Client: The target is an archaeal DUF5655 domain-containing protein.

Target sequence: MEWVKNPTLLPLWDRLRVIAKEHEGALDLLRDDPGYYKLVRKRSGSQFDPFLAICIQRQHVSLYLTPLYRHPHLTSEMPAVLRTHKTGKCTLRFFAEDDAAIEHVGALLQNSLMAWVEAGLIR

Starting minibinder: MDELEVLLKAMMNLMSDDRRARRIVREFIRRKGLRAVVETHEDFFGPDGPFTEEDFEEIYRSR

A model of the two together, with the target as the first chain:
């Protein structure tokens, strides 16, 4: 698969994907291929508002999370063990399946979803 | 409307091969220059982001 740049990262990618799947009820699943998982805002029409993507890279798995751009409290309120994974404004990087920081991803995604609910993007 | 947020969404939609997103990114390259879009991409996603400078060059050259 073109999305699986490094097959040894599939277990890590899948662990993050399983966490993200808990939030699919309020969003639309656009992509769920090995190495590439993507959720977007529910809406009709041709334009999608991306919420997150989880992608295998050469040496890590990236979680791209667009709510981090407009909602800086999501970064300041996340636990430090998770915050140190942030690179750029909208990306968290993960390197190992047994990383303790992963336990905090569910709360980050829930808080990110709530930020969109409060902004009127999701009902 | 924040134009950087428009660009962020377009870059995220490029990962799904969205044709409208491609046109949006090409217009940003035309208005702001290739280097500015590459730097903004790194600001959003860090040095290991989903696209390379060569990807943006191809978008700019395409019709």
């Amino acid at each position: 698969m073109e999305w699986v740049k490094n097959p040894t990262l599939l277990p890590l990618w899948d662990r993050l994907r399983v966490i993200a799947k808990e939030h699919e009820g309020a969003l639309d699943l656009l992509r769920d291929d090995p190495g590439y998982y993507k959720l977007v805002r529910k809406r009709s029409g041709s334009q999608f508002d991306p919420f997150l993507a989880i992608c295998i890279q050469r040496q890590h798995v990236s979680l791209y999370l667009t709510p981090l751009y407009r909602h800086p409290h999501l970064t300041s309120e996340m636990p430090a063990v998770l915050r140190t994974h942030k690179t750029g404004k909208c990306t968290l990087r993960f390197f190992a399946e047994d990383d303790a920081a992963i336990e905090h991803v569910g709360a980050l995604l829930q808080n990110s979803l709530m930020a969109w609910v409060e902004a009127g993007l999701i009902r | 409307m924040d134009e950087l947020e428009v660009l962020l969404k377009a870059m995220m939609n490029l990962m799904s091969d969205d044709r409208r997103a491609r046109r949006i990114v090409r217009e940003f390259i035309r208005r702001k220059g290739l280097r500015a879009v590459v730097e903004t991409h790194e600001d959003f996603f860090g040095p290991d982001g989903p696209f390379t400078e060569e990807d943006f060059e191809e978008i700019y050259r395409s019709r």

Consultant: Every structure and binding outcome here is a computational prediction, not an assay result.

Client: The binder's F44, in helix 3, rests against target Y69 and makes backbone hydrogen bonds with K89 and C90. True or false: F44L would cost some binding.

Consultant: False; predicted binding is retained, and the starting design remains the current lead. Leucine keeps those contacts, so an aromatic ring seems unnecessary here.

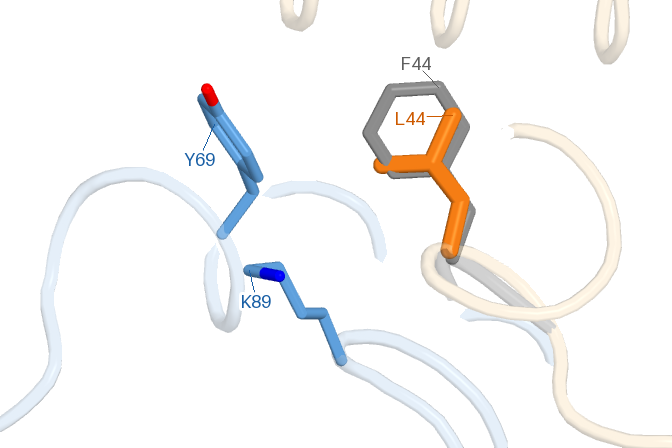
F44L beside target Y69 and K89, with the old side chain gray, the new one orange and target residues blue. Each close-up shows one of several predicted models, with close polar atoms joined by dashes; the description keeps to bonds found in a majority of the models.

Client: Binder loop residue D18 only grazes target F48. Does D18G make a better or a worse binder?

Consultant: Neither; it is predicted to stay comparable. Glycine makes no lasting target contact, which suggests the aspartate contributes little.

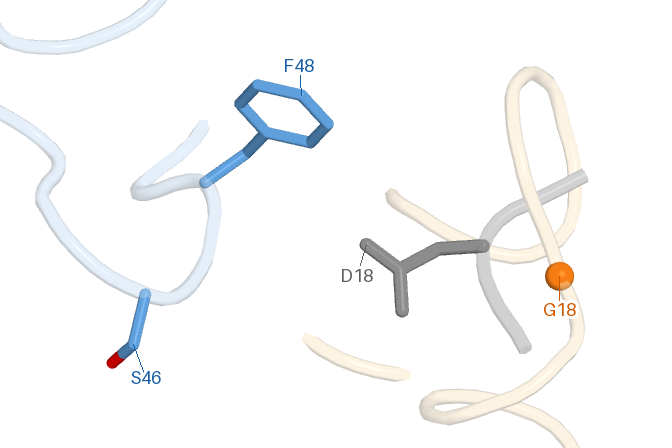
D18G with target S46 and F48.

Client: L4, in the binder's helix 1, just brushes target Y69. Would L4D likely compromise the hold?

Consultant: Unlikely; the modelled hold stays about the same. Aspartate lies against Y69, and this position is probably peripheral enough to accept a charge.

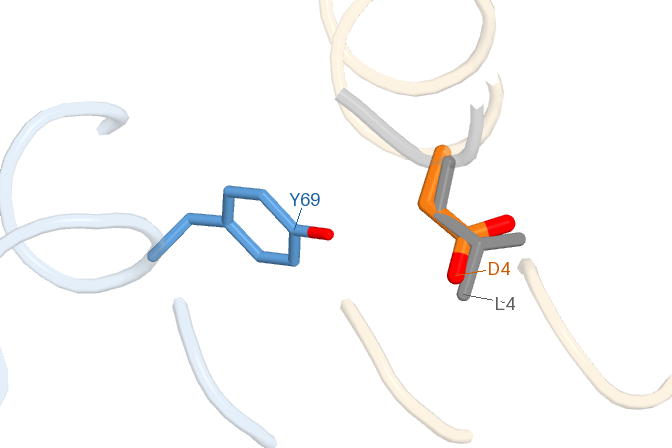
L4D beside target Y69.

Client: Binder N13, in helix 1, touches the target's P50, while the binder's own P50, in a loop, touches target Y64. True or false: N13F/P50D strengthens binding.

Consultant: False; predicted binding gets far weaker. Yet F13 reaches target L30, K38, F48 and P50, and D50 gains a salt bridge with R93 and hydrogen bonds to H60, S62 and Y64. These contacts don't explain the loss. Burying a charge or losing proline's rigidity may be costly, but neither mutation is isolated.

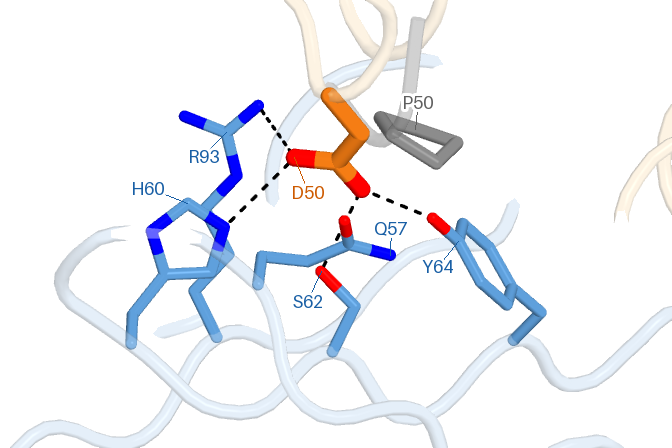
P50D with target Q57, H60, S62, Y64 and R93, the old binder laid onto the new pose.

Client: L8, in the binder's helix 1, nestles against target T66, Y69 and C90. Is binding preserved in the L8N variant?

Consultant: No, it is predicted to drop. Asparagine only skims Y69, and binder D2 loses its contact with that tyrosine. The patch probably needs a hydrophobic side chain to fill it.

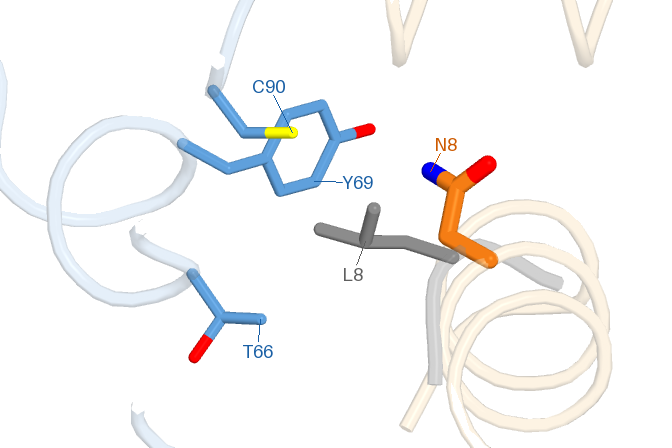
L8N with target T66, Y69 and C90.

Client: Binder M15, in helix 1, lies against target Y36 and Y64, with a backbone hydrogen bond to Y36. E42, in helix 3, hardly meets target G88. True or false: M15S/E42A would cost some binding.

Consultant: True, the prediction is weaker binding. Serine touches and hydrogen-bonds to Y36 but no longer reaches Y64, while A42 stays marginal. Losing methionine's span between the tyrosines is the likelier cause, though the mutations come together.

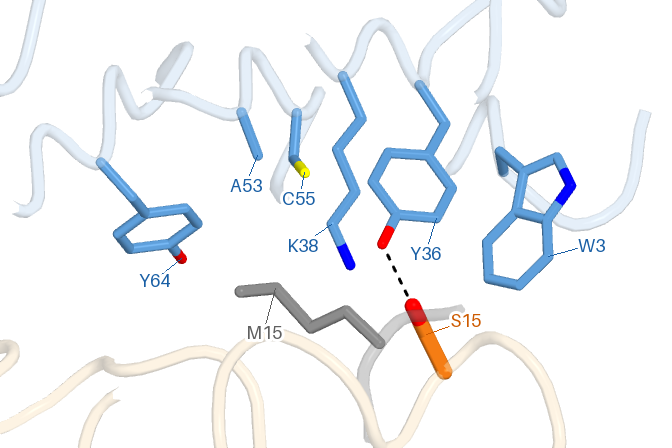
M15S with target W3, Y36, K38, A53, C55 and Y64.

Client: F45, in the binder's helix 3, leans on target Y64. Does F45Y make a better or a worse binder?

Consultant: A worse one, by prediction. Tyrosine keeps the Y64 contact and shows a backbone hydrogen bond to target T91, but binder M12 loses touch with target T66. The added hydroxyl may be hard to accommodate.

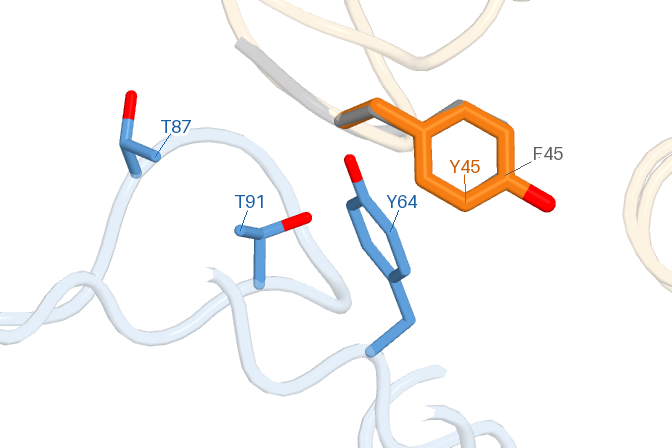
F45Y with target Y64, T87 and T91.

Client: Binder E5, in helix 1, contacts target Y69 and forms a salt bridge with R70. F44 also meets Y69, with its backbone bonded to K89 and C90. Would E5K/F44Y likely compromise the hold?

Consultant: Yes, the predicted hold is far weaker. Y44 keeps the phenylalanine's contacts, but the lysine puts a positive charge near target R70, and binder D2 lets go of Y69. Repulsion replacing a salt bridge is a plausible cause, although F44Y may contribute.

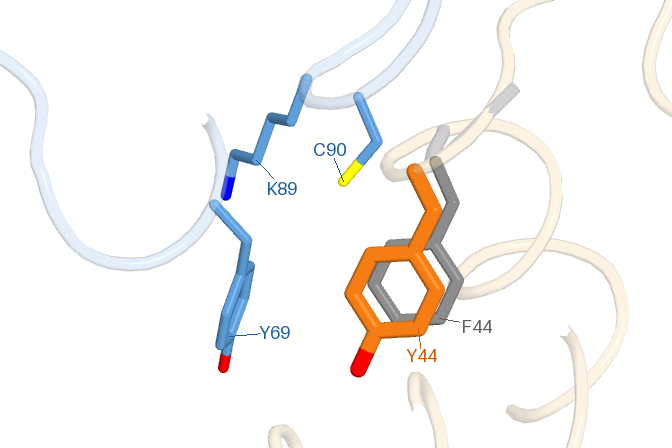
F44Y with target Y69, K89 and C90.

Client: Binder E42 is at the fringe of target G88, and binder P50 sits against target Y64. True or false: E42F/P50R strengthens binding.

Consultant: False; computed binding falls sharply. F42 settles against G88, while R50 leaves Y64 for target W3 and the backbone of I56, close to the like charge of target K5. Binder D43 also loses its salt bridge and backbone bond with K89. Repulsion or a disturbed backbone could be responsible, and either mutation could play a part.

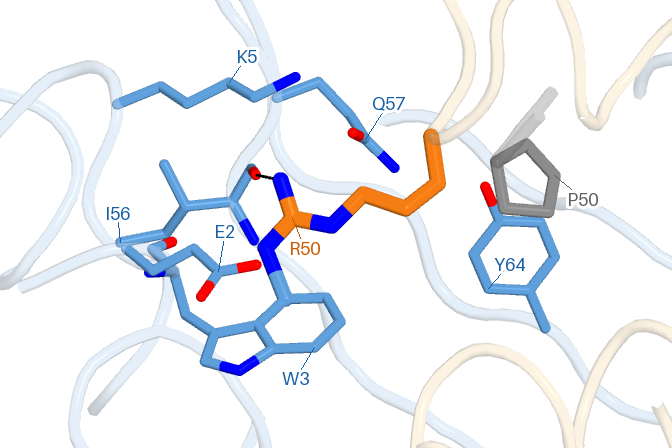
P50R with target E2, W3, K5, I56, Q57 and Y64.

Client: D2, at the binder's N-terminus, touches and hydrogen-bonds to target Y69. S16, in helix 1, hydrogen-bonds to target Y36 and K38. Is binding preserved in the D2I/S16V variant?

Consultant: No, it is predicted to be greatly reduced. Isoleucine finds no stable contact, and valine merely rests against Y36. Neither side chain can hydrogen-bond, which probably matters, but their shares of the loss can't be separated.

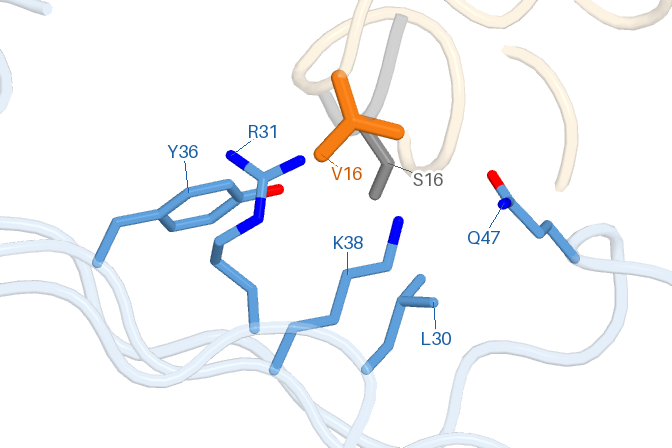
S16V with target L30, R31, Y36, K38 and Q47.

Client: M12, in the binder's helix 1, sits among target P50, L52, Y64 and T66, with a backbone hydrogen bond to K38. True or false: M12F would cost some binding.

Consultant: True, some binding is expected to be lost. Phenylalanine keeps the nonpolar contacts and adds target A53, but the K38 bond disappears, and binder D2, L8 and N13 lose contacts. A rigid ring probably fits this pocket less well than flexible methionine.

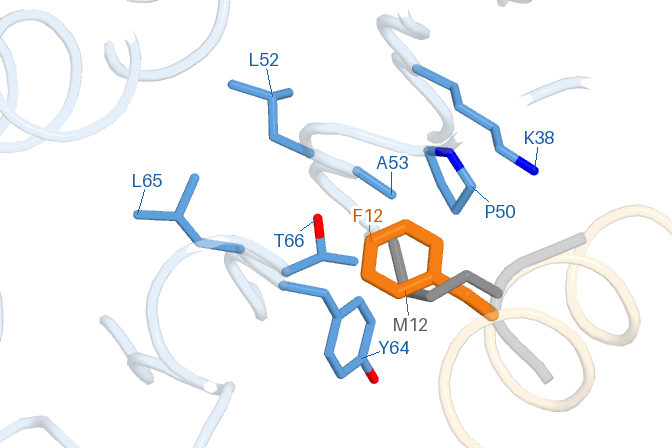
M12F with target K38, P50, L52, A53, Y64, L65 and T66.

Client: R20, in the binder's helix 2, only brushes target S46 and Q47. Does R20Q make a better or a worse binder?

Consultant: Neither; the prediction is comparable. Glutamine makes just a glancing contact with Q47, so the positive charge appears dispensable.

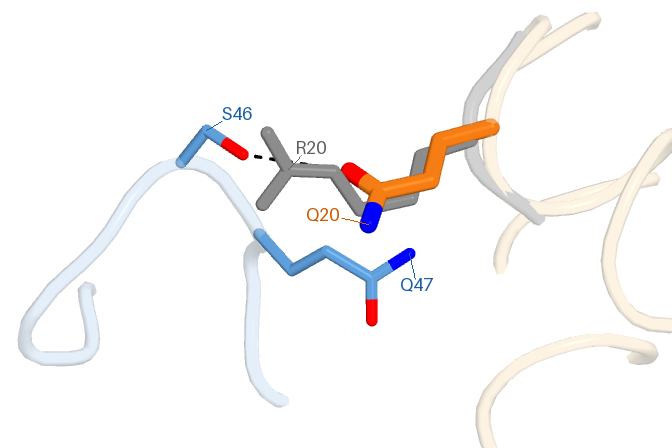
R20Q with target S46 and Q47.

Client: At that same lightly engaged position, would R20Y likely compromise the hold?

Consultant: Unlikely; the computed hold is much the same. Tyrosine lies against target Q47, but extra contact at this edge seems to count for little.

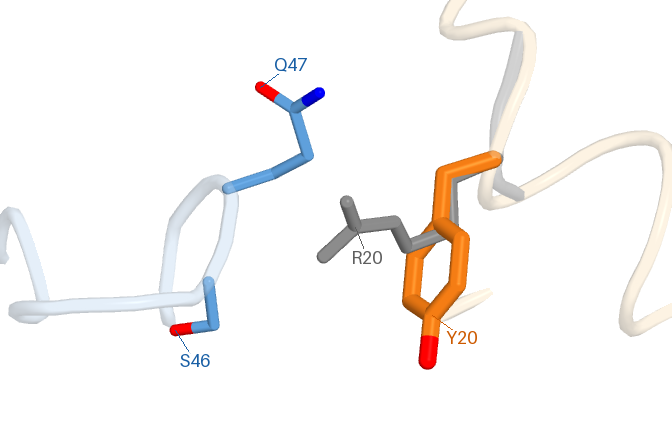
R20Y with target S46 and Q47.

Client: Binder K9, in helix 1, forms a salt bridge with target D49 and touches target P50. F44 has its contacts with Y69, K89 and C90. True or false: K9Y/F44L strengthens binding.

Consultant: True, predicted binding improves, and this design becomes the current lead. Y9 gives up the salt bridge but lies across target D49, P50 and T66, while L44 keeps the old contacts. Since F44L alone is neutral, K9Y probably supplies the gain, perhaps because a broad ring covers this surface better than lysine. K9Y is not tried without F44L, however.

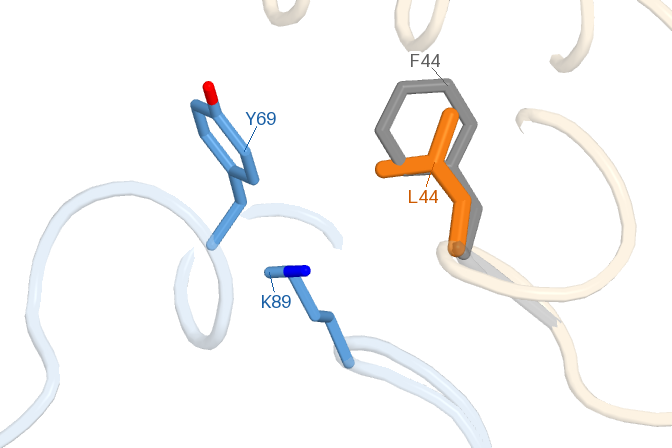
F44L with target Y69 and K89.

Client: In the current lead, binder F45 touches target Y64 and has a backbone hydrogen bond to T91. Is binding preserved when F45Y is added?

Consultant: No, predicted binding is reduced here too. Tyrosine keeps both interactions, so the contacts don't explain the drop. Its hydroxyl gains no evident partner and may be costly to shield from water.

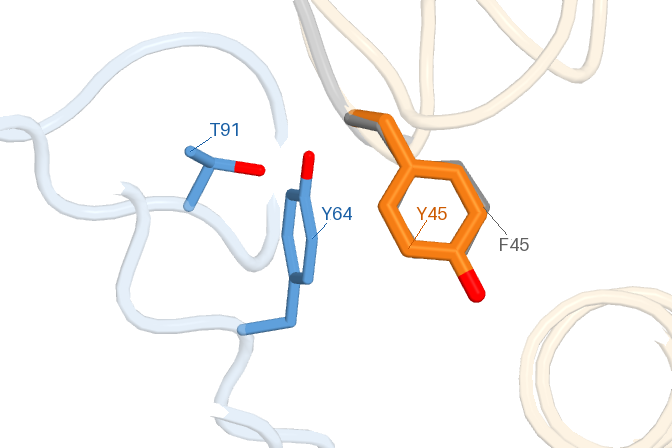
F45Y with target Y64 and T91.

Client: Binder E5 still touches target Y69 and pairs with R70, while loop residue G46 skims target T87 and G88. True or false: E5M/G46S would cost the current lead some binding.

Consultant: True, and the predicted loss is large. Methionine touches Y69 and R70 but cannot form the salt bridge, and binder D2 again releases Y69. S46 remains marginal. Both designs that remove the glutamate fare badly, suggesting its charge matters, though each carries another mutation, and replacing glycine could strain the loop.

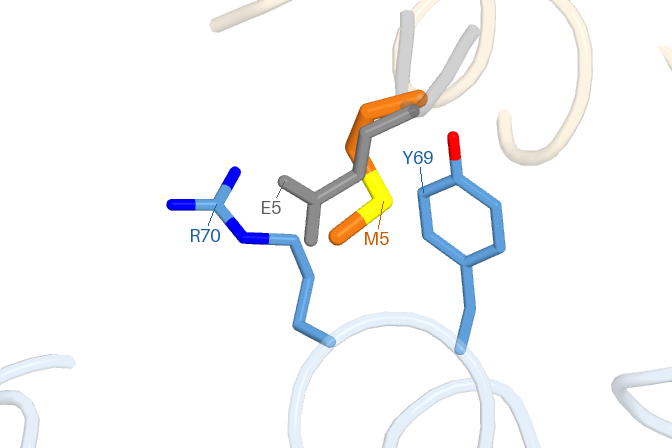
E5M with target Y69 and R70.

Client: Binder S16 hydrogen-bonds to target Y36 and K38 in the current lead. Does S16D make a better or a worse binder?

Consultant: A better binder, by prediction, and it takes over as the current lead. Aspartate keeps a hydrogen bond to Y36, rests against it, and forms salt bridges with target R31 and K38. Matching this positive patch apparently outweighs the loss of binder M15's backbone bond to Y36.

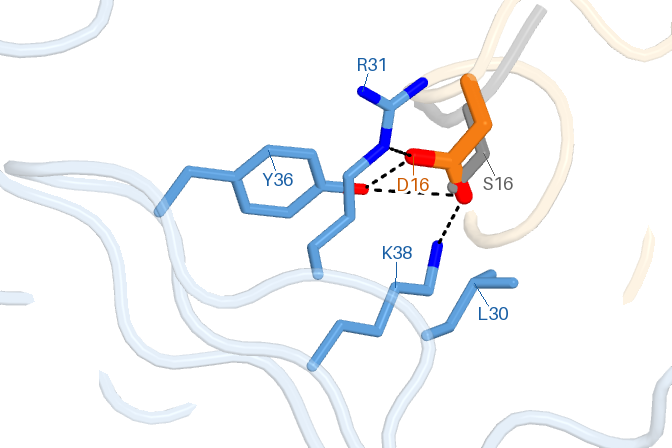
S16D with target L30, R31, Y36 and K38.

Client: Binder D18 now has no persistent target contact, and E42 only grazes target G88. Would D18N/E42R likely compromise the hold?

Consultant: Unlikely; the modelled hold stays about level, so the current lead is unchanged. N18 hydrogen-bonds to the backbone of target S46, and R42 stays at the margin of G88. Both positions are probably too peripheral to matter much.

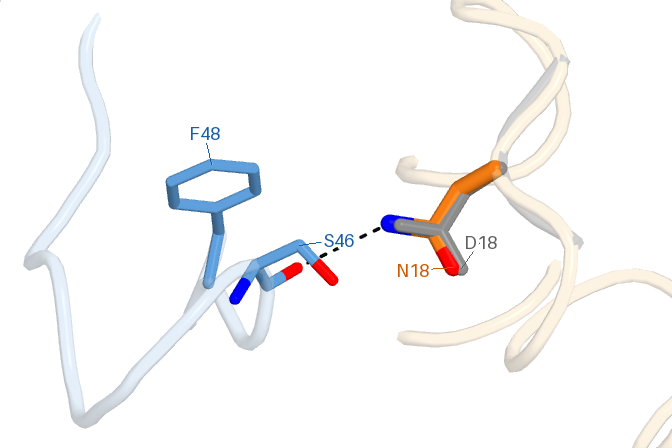
D18N with target S46 and F48.

Client: Which design is best overall?

Consultant: The one carrying K9Y/S16D/F44L, which has a confidently modelled interface and is predicted to bind better than the start.

Final sequence: MDELEVLLYAMMNLMDDDRRARRIVREFIRRKGLRAVVETHEDLFGPDGPFTEEDFEEIYRSR

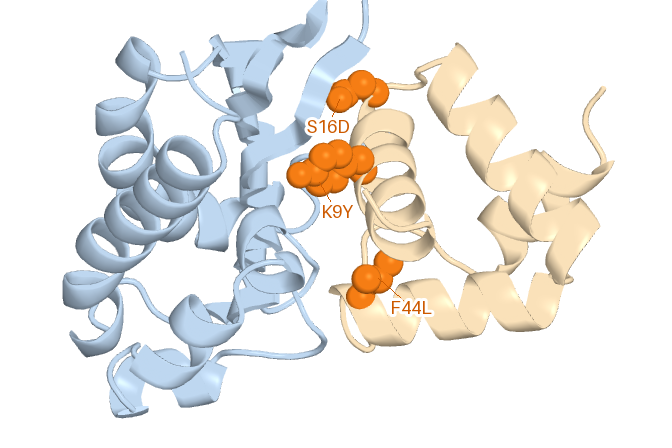
The whole final complex, with the target pale blue, the binder pale orange and side chains that differ from the start as orange spheres.

Client: What does this target want from a binder?

Consultant: The predictions favor a hydrophobic center bordered by acidic residues. On the binder's helix 1, that means leucine at 8 against target T66, Y69 and C90, flexible methionine at 12 among P50, L52, Y64 and T66, and probably tyrosine at 9 and methionine at 15. Aspartate at 16 suits target R31 and K38. Glutamate at 5, facing R70, and aspartate at 2, facing Y69, look worth keeping, though the evidence comes from paired mutations.

On helix 3, the predictions favor phenylalanine at 45 against target Y64. Position 44 accepts leucine or phenylalanine, and its backbone, with that of D43, bonds to the target's K89–C90 loop. Binder positions 4, 18 and 20 tolerate the changes tried.

The predictions disfavor asparagine at 8, phenylalanine at 12 and tyrosine at 45 and, less certainly, lysine at 5 or a charged replacement for the binder's P50. Extra contacts alone do not ensure better predicted binding; the side chain's shape and charge have to suit the spot.